# Sequence edits to a minibinder against a Bacteroidota NifU family protein

The target was a NifU family protein from a Bacteroidota bacterium, possibly a single domain of it.

Target sequence: MTPSLEEIAAHLGPIRQYLAADGGDLELVDLTPEGVLYIRLLGSCRTCDLNSTTVQLGVLEPLQRLFPTLKAIKVVP

Starting binder sequence: SEAEYRADVEYFVNFISFLLDFIRGKVKRLKKKKPGKKREEAEKEIKKLFRQARRAIRVFEKFKRQSRGKISREERRILRRFRRQLRELEA

This is the structural model for those sequences.
Amino acid sequence: MTPSLEEIAAHLGPIRQYLAADGGDLELVDLTPEGVLYIRLLGSCRTCDLNSTTVQLGVLEPLQRLFPTLKAIKVVP
Amino acid sequence: SEAEYRADVEYFVNFISFLLDFIRGKVKRLKKKKPGKKREEAEKEIKKLFRQARRAIRVFEKFKRQSRGKISREERRILRRFRRQLRELEA
């Protein structure tokens, strides 16, 4: 079954610590029925160089191991 | 809790390992590129990834220190391995 945003949020502590080192954070925006997770980067990281590879490795990959129904992650402005 | 701590440790270990592996591949491909705009773009991306990896290692050390006050033998070995791998890639 598809996890709730709250369940997902419970696993974001480490990535938030990583982002906070440069004054940033993230928020969960939405999770579609197809398994696409939308996030938004906050703070000084809104234009930071957190590229798609780092988002895939640091957010999507760990979450997919816990919630296999997650298929993709996208950063929204 | 103990379960949350172990999950966080596993997260950092996996994240850092994947970053280092990704950087290694990028460095290998960079060495095969001819001088030019594409090589310069790859160099900029690699430098960014090095900064991200260094930050991840630093945050992991801070996390372990703050959460437990001490680092286990296994965790010290992992951190030492990451630092060695990062130094090797910078060469």
């Amino acid at each position: 079954m598809t996890p709730s945003l709250e369940e997902i949020a419970a696993h974001l502590g480490p990535i938030r610590q990583y982002l906070a080192a440069d004054g940033g954070d993230l928020e969960l925006v939405d999770l579609t029925p197809e398994g696409v997770l939308y996030i938004r980067l906050l703070g000084s990281c809104r234009t930071c160089d957190l590229n798609s590879t780092t988002v895939q490795l640091g957010v999507l990959e760990p979450l997919q191991r816990l919630f296999p129904t997650l298929k993709a992650i996208k950063v929204v402005p | 809790s103990e379960a949350e701590y172990r999950a966080d440790v596993e997260y950092f270990v996996n994240f850092i390992s994947f970053l280092l592996d990704f950087i290694r591949g990028k460095v290998k491909r960079l060495k095969k590129k001819k001088p030019g705009k594409k090589r310069e773009e790859a160099e900029k991306e690699i430098k960014k990834l090095f900064r991200q990896a260094r930050r991840a290692i630093r945050v992991f050390e801070k996390f372990k220190r703050q959460s437990r006050g001490k680092i286990s033998r296994e965790e010290r070995r992992i951190l030492r391995r990451f630092r060695r791998q990062l130094r090797e890639l910078e060469a």

None of these binders was made or assayed, and all structures and effects on binding are computed predictions.

Step 1. In silico, the F22L+R55N variant's affinity declined sharply relative to the starting design, which served as the first reference. F22, in binder helix 1, had rested against target T53. R55, in binder helix 2, had lain along target Y18 and A21 and formed a salt bridge with target D22. Both replacements were smaller, and asparagine lacks arginine's charge. The variant could not be placed reliably on the target, so the responsible edit was not identified. Neither was kept.

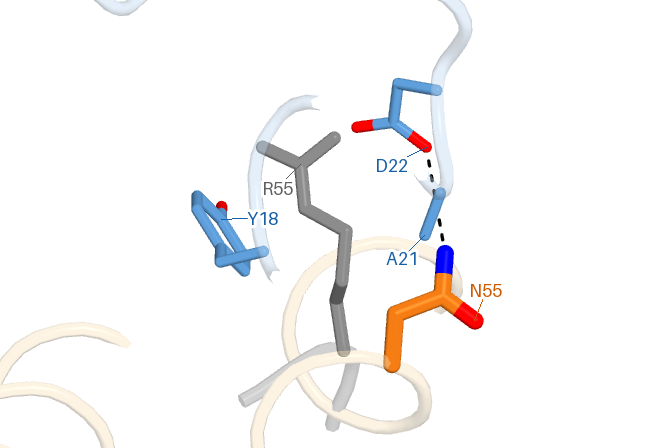
R55N near target Y18, A21 and D22, with the old side chain in gray, the new one in orange and target residues in blue. These views use one predicted model apiece and draw its polar contacts as dashes; only those that persist from model to model count as bonds in the text.

Step 2. The predicted effect of E45N+V59I was much weaker binding, and the reference was unchanged. In helix 2, binder E45 had only grazed target N51, whereas binder V59 had sat against target Q17 and Y18. No dependable bound structure emerged. The extra carbon of isoleucine may have crowded a close fit, although a contribution from E45N could not be excluded.

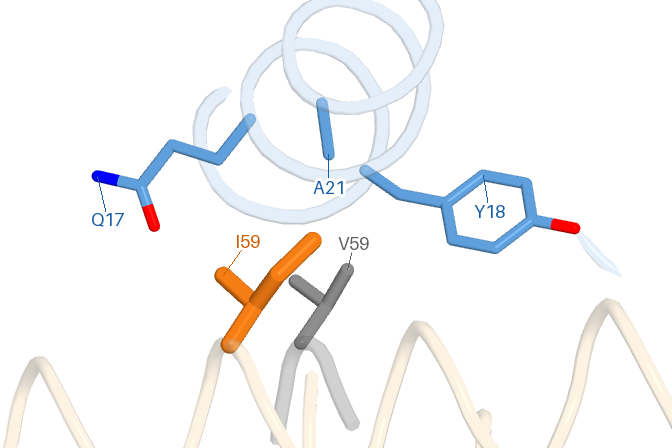
V59I with target Q17, Y18 and A21.

Step 3. For this binder, N14L+E45F was predicted to help binding greatly, and the variant became the reference. In helix 1, N14 had scarcely reached target R65, but leucine settled against both R65 and P62. F45 made only glancing contact with target N51 and T53. Binder Y11 exchanged target I15 and G58 packing for L63, binder F15 gained I15, and binder F18 gained P62, while binder Q52 lost a backbone hydrogen bond to target Y18. Nonpolar cover for the proline ring and the arginine's aliphatic stem was a plausible source of the gain, but the edits were not separated.

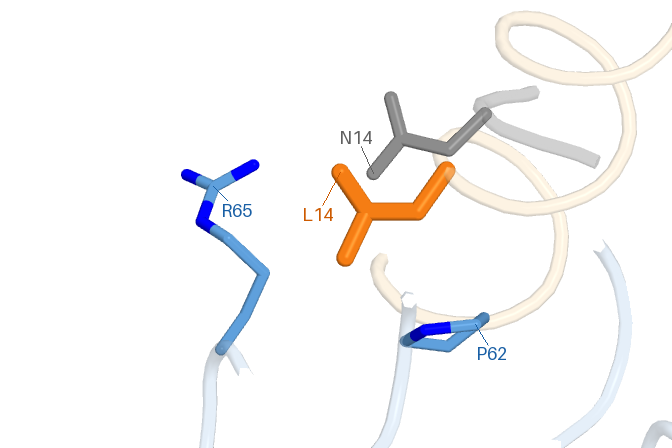
N14L with target P62 and R65.

Step 4. The computed affinity of the L14Y+K48Y variant fell far below that of the reference, and both edits were discarded. Binder L14 had covered target P62 and R65. Binder K48, in helix 2, had lain against the target's D49 loop residue and hydrogen-bonded to its backbone. The variant had no well-defined binding mode. Tyrosine may have been too bulky at either site, and at position 48 it also removed a positive charge beside an acidic residue.

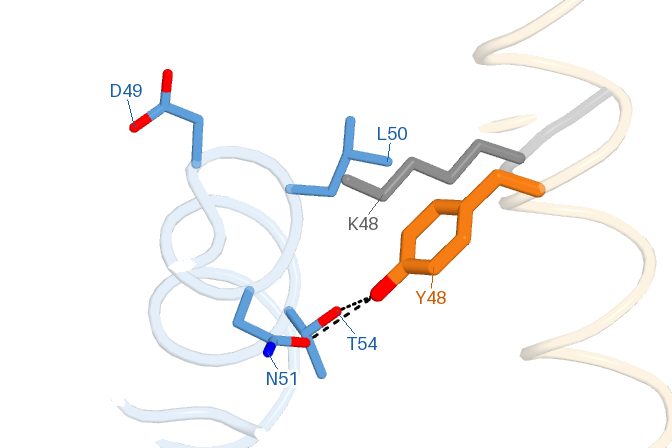
K48Y with target D49, L50, N51 and T54.

Step 5. E4Q+R55T was expected to make binding stronger, and both edits were carried forward. Near the start of helix 1, E4 had lacked a stable partner, whereas the neutral amide of Q4 hydrogen-bonded to the backbone of target A10. T55 still touched target Y18, but gave up the arginine's hydrogen bond to it, its contact with A21 and its salt bridge with D22. Binder Y11 gained target H11, and binder K48 lost its hydrogen bond to target D49. The salt bridge thus appeared dispensable. The new bond from Q4 may have helped, since glutamine can donate a hydrogen bond and charged glutamate cannot.

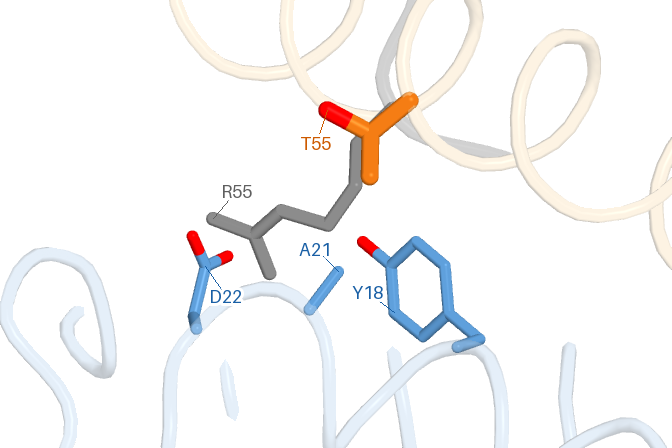
R55T with target Y18, A21 and D22.

Step 6. In the model, F12Y+F18D hindered binding, and the reference stood. In helix 1, Y12 kept the phenylalanine's contact with target P14 and added hydrogen bonds to the backbone of target P14 and Y18. Binder F18 had spanned target L57, E61, P62 and R65, but aspartate retained only L57 and placed its negative charge near E61. The hydrogen bond from binder Q4 was also lost, as was the contact between binder L14 and target R65. Reduced nonpolar cover and charge repulsion probably outweighed any benefit of the new hydroxyl.

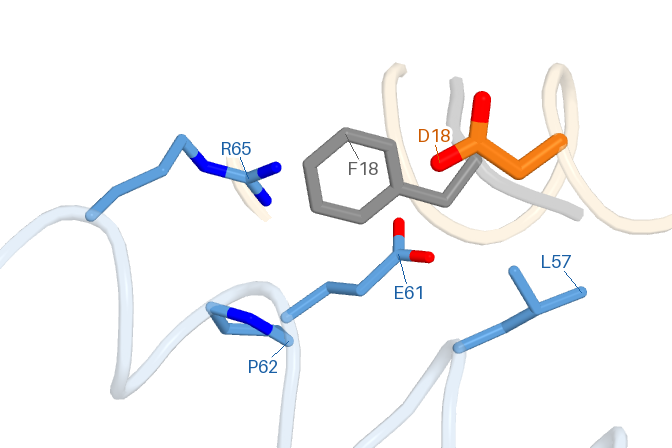
F18D with target L57, E61, P62 and R65.

Step 7. In silico, affinity dropped steeply for D8E+F15T, which was not retained. Both positions were in helix 1: binder D8 had touched target P14, and binder F15 had filled the space among target I15, Y18, L57 and G58. The prediction did not settle on a trustworthy complex. D8E merely lengthened an acidic side chain, so replacing a central aromatic ring with a small polar group seemed the likelier cause.

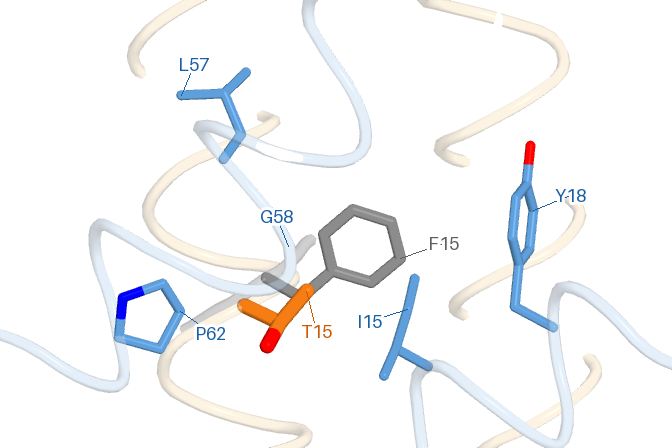
F15T with target I15, Y18, L57, G58 and P62.

Step 8. The modelled result of Q4V+V59S was far weaker binding, so the reference remained. Valine at binder position 4 lost the hydrogen bond to target A10 and found no steady alternative. S59 formed a backbone hydrogen bond with target Q17 but no longer provided the valine's nonpolar fit against Q17 and Y18. Binder K48 also parted from target D49. Either edit could have accounted for the decline, and a new contact between binder L49 and target L50 did not offset it.

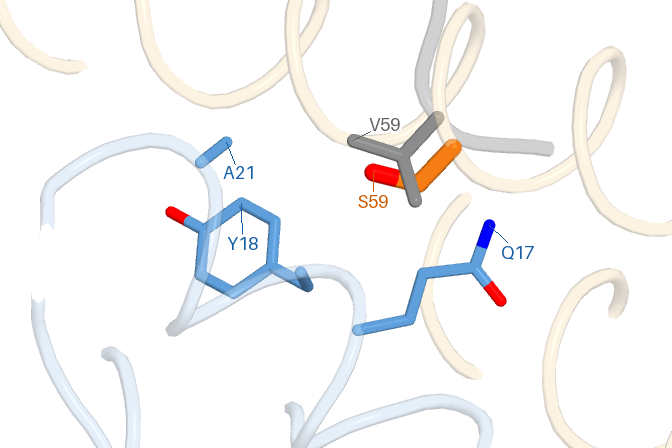
V59S with target Q17, Y18 and A21.

Step 9. For this binder, R51L+V59S was predicted to hinder binding severely and was set aside. Binder R51, in helix 2, had made no persistent contact with the target, and the variant's position on the target was uncertain. The recurrence of V59S pointed to lost packing against target Q17 and Y18, although an indirect effect of removing the arginine remained possible.

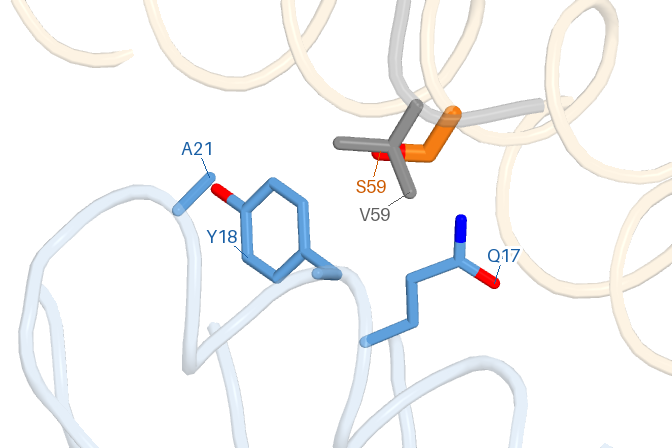
V59S, from the R51L+V59S variant, with target Q17, Y18 and A21.

Step 10. The modelled affinity of L14V+V59A was far lower than that of the reference, and neither edit was kept. Binder V14 still reached target P62 and R65, but the neighbouring binder F18 lost both. Like serine, A59 made a backbone hydrogen bond to target Q17 in place of the valine's side-chain contacts with Q17 and Y18. Binder K48 again left target D49. Shortening both nonpolar side chains may have loosened the fit of both helices.

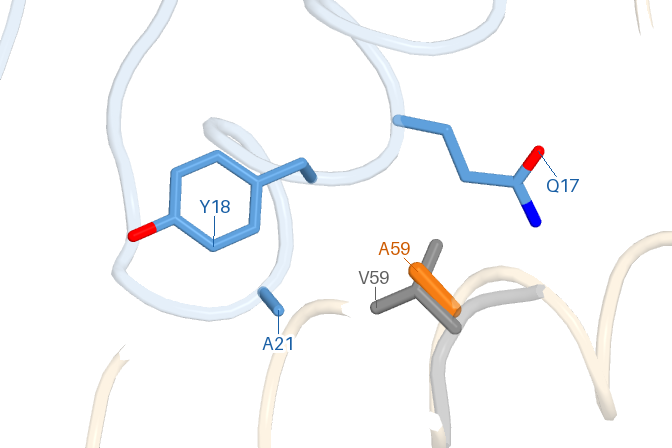
V59A with target Q17, Y18 and A21.

Step 11. L14P+F63L was predicted to weaken binding greatly, and the reference was retained. Proline at binder position 14 lost target P62 and only brushed R65. In helix 2, L63 made fuller contact with target Q17 than F63 had. The binder shifted on the target, and its Q4, D8 and Y11 lost their contacts with target A10, P14 and H11, respectively. Proline lacks the backbone NH needed within a helix, so distortion of helix 1 was a reasonable explanation.

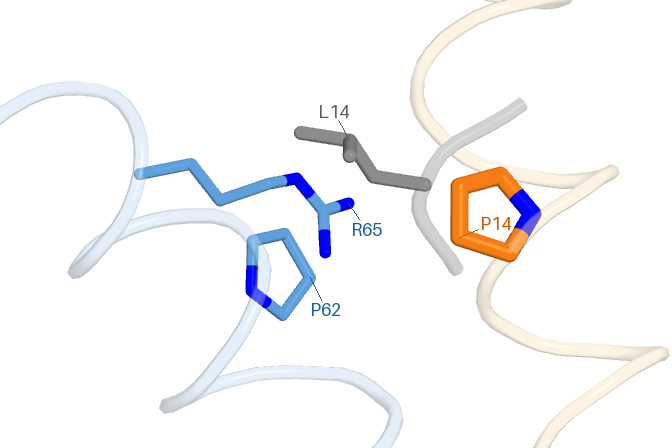
L14P with target P62 and R65.

Step 12. By prediction, F12Y+F15L hindered binding strongly, and it was not adopted. Binder Y12 stayed against target P14 and hydrogen-bonded to target Q17. Binder L15, however, lost target I15, Y18 and L57 and only skimmed G58, while binder F18 lost target P62. Together with step 7, this suggested that position 15 needed the reach and flat surface of a ring, rather than nonpolar character alone. F12Y was never tried by itself, so its own effect stayed unresolved.

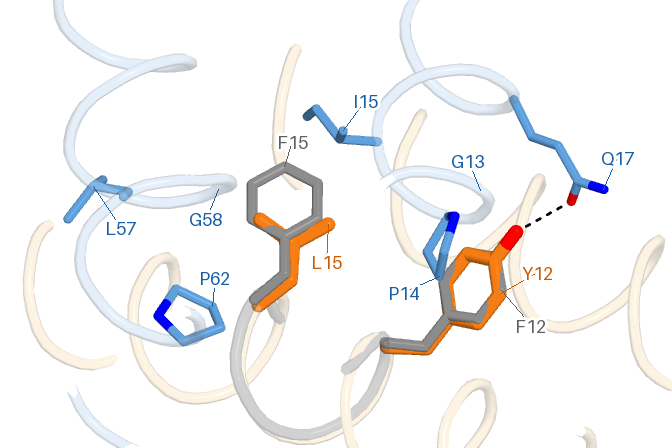
F15L and F12Y with target G13, P14, I15, Q17, L57, G58 and P62.

Step 13. In silico, the Y11W+T55L variant's affinity declined greatly, leaving the reference in place. In helix 1, W11 kept target P14, P62 and the hydrogen bond to the G58 backbone, but traded H11 and L63 for packing against I15 and G58. Binder L55 extended beyond target Y18 to A21 and D22. Meanwhile, binder Q4, F15 and F18 lost target A10, I15 and P62, respectively. The larger indole may have displaced its neighbours, and leucine offered no polar partner to D22, but the contacts did not single out either cause.

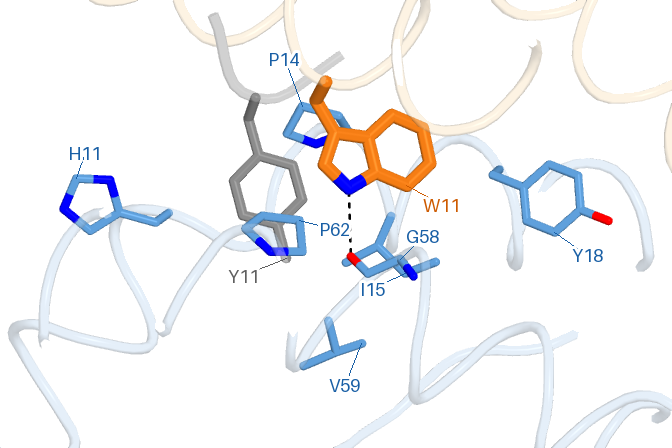
Y11W with target H11, P14, I15, Y18, G58, V59 and P62.

Step 14. The expected effect of A7V+V59A was much weaker binding, and both edits were dropped. In helix 1, binder V7 remained marginal, adding a faint contact with target L66 to the alanine's faint contact with H11. Binder A59 this time stayed against target Q17 and Y18 and made a backbone hydrogen bond to Q17. These contacts did not explain so large a loss, although the result matched the other variants that replaced V59.

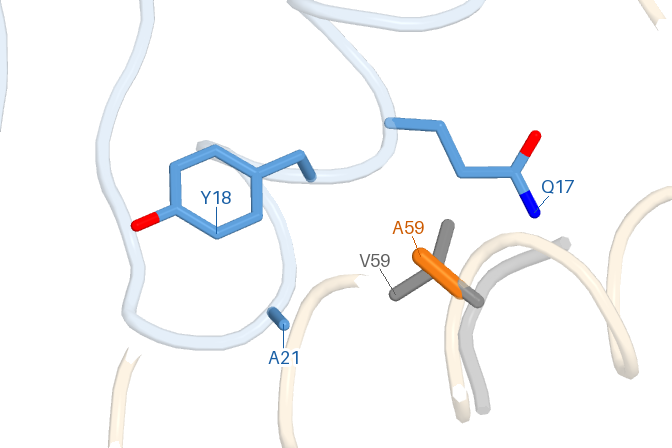
V59A, from the A7V+V59A variant, with target Q17, Y18 and A21.

Step 15. For this binder, F18Y+F50K was computed to help binding, and the variant became the reference. The binder's new Y18 preserved the ring's contacts with target L57, E61 and P62 and added a hydrogen bond to target R65. Position 50, in helix 2, had no lasting target contact as either residue, and binder Y11 lost target H11. A hydroxyl added without sacrificing the ring was the most direct explanation. K50 might also have contributed by replacing an unengaged nonpolar group with a charged one.

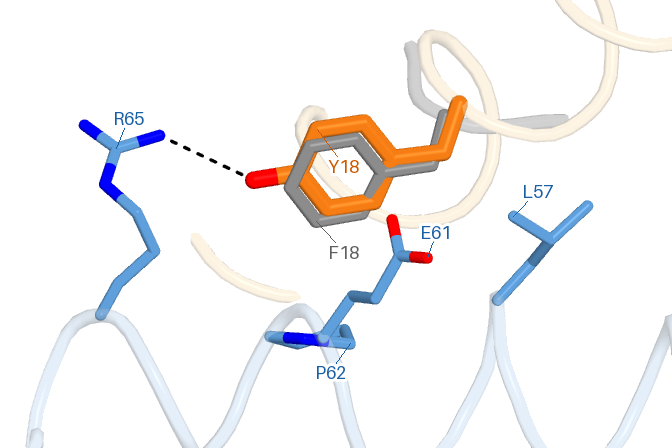
F18Y with target L57, E61, P62 and R65.

Step 16. The predicted affinity of E10N+T55R was on par with that of the reference, which was kept. Binder position 10, in helix 1, did not engage the target steadily before or after the edit. Restoring R55 recovered the hydrogen bond to target Y18, the contact with A21 and the salt bridge with D22. As in step 5, these interactions appeared to offer little net benefit, perhaps because pairing exposed charges costs hydration and side-chain freedom.

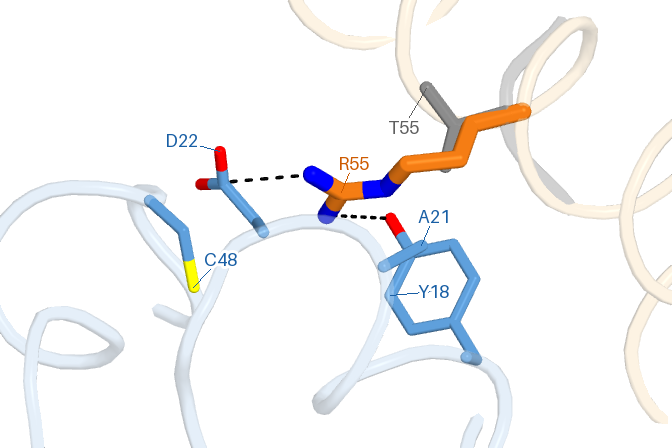
T55R with target Y18, A21, D22 and C48.

The best design overall was that of step 15, which carried E4Q+N14L+F18Y+E45F+F50K+R55T. It had a confidently modelled interface and was predicted to bind far better than the starting design.

Final binder sequence: SEAQYRADVEYFVLFISYLLDFIRGKVKRLKKKKPGKKREEAEKFIKKLKRQARTAIRVFEKFKRQSRGKISREERRILRRFRRQLRELEA

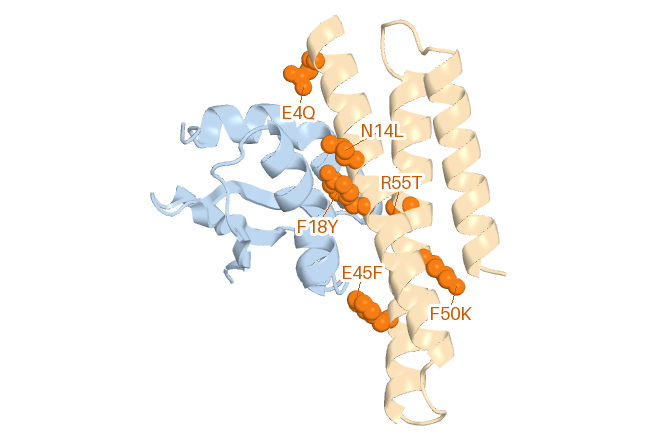
The final complex, with the target in pale blue, the binder in pale orange and side chains that differ from the start as orange spheres.

Because edits were always paired, the preferences at single positions were inferred. The predictions favored an aromatic face on binder helix 1, with F15 against target I15, Y18, T54, L57 and G58. Y11 covered target P14 and P62 and bonded to the G58 backbone, F12 met target P14 and Q17, and F22 met target T53 and L57. Beside target R65, they favored a medium-sized nonpolar residue, leucine, at binder position 14 and a hydroxyl-bearing ring, tyrosine, at 18.

On helix 2, the predictions favored compact side chains around target Y18, namely T55, A56 and especially V59, although arginine appeared comparable at 55. Polar contacts completed the interface: binder Q4 with the target A10 backbone, K48 in a salt bridge with target D49, and Q52 with target T54. The predictions argued against shrinking F15, enlarging Y11, changing the size of V59 or L14, putting proline within helix 1, or placing an acidic residue near target E61. Added hydrogen bonds did not appear to make up for lost nonpolar fit.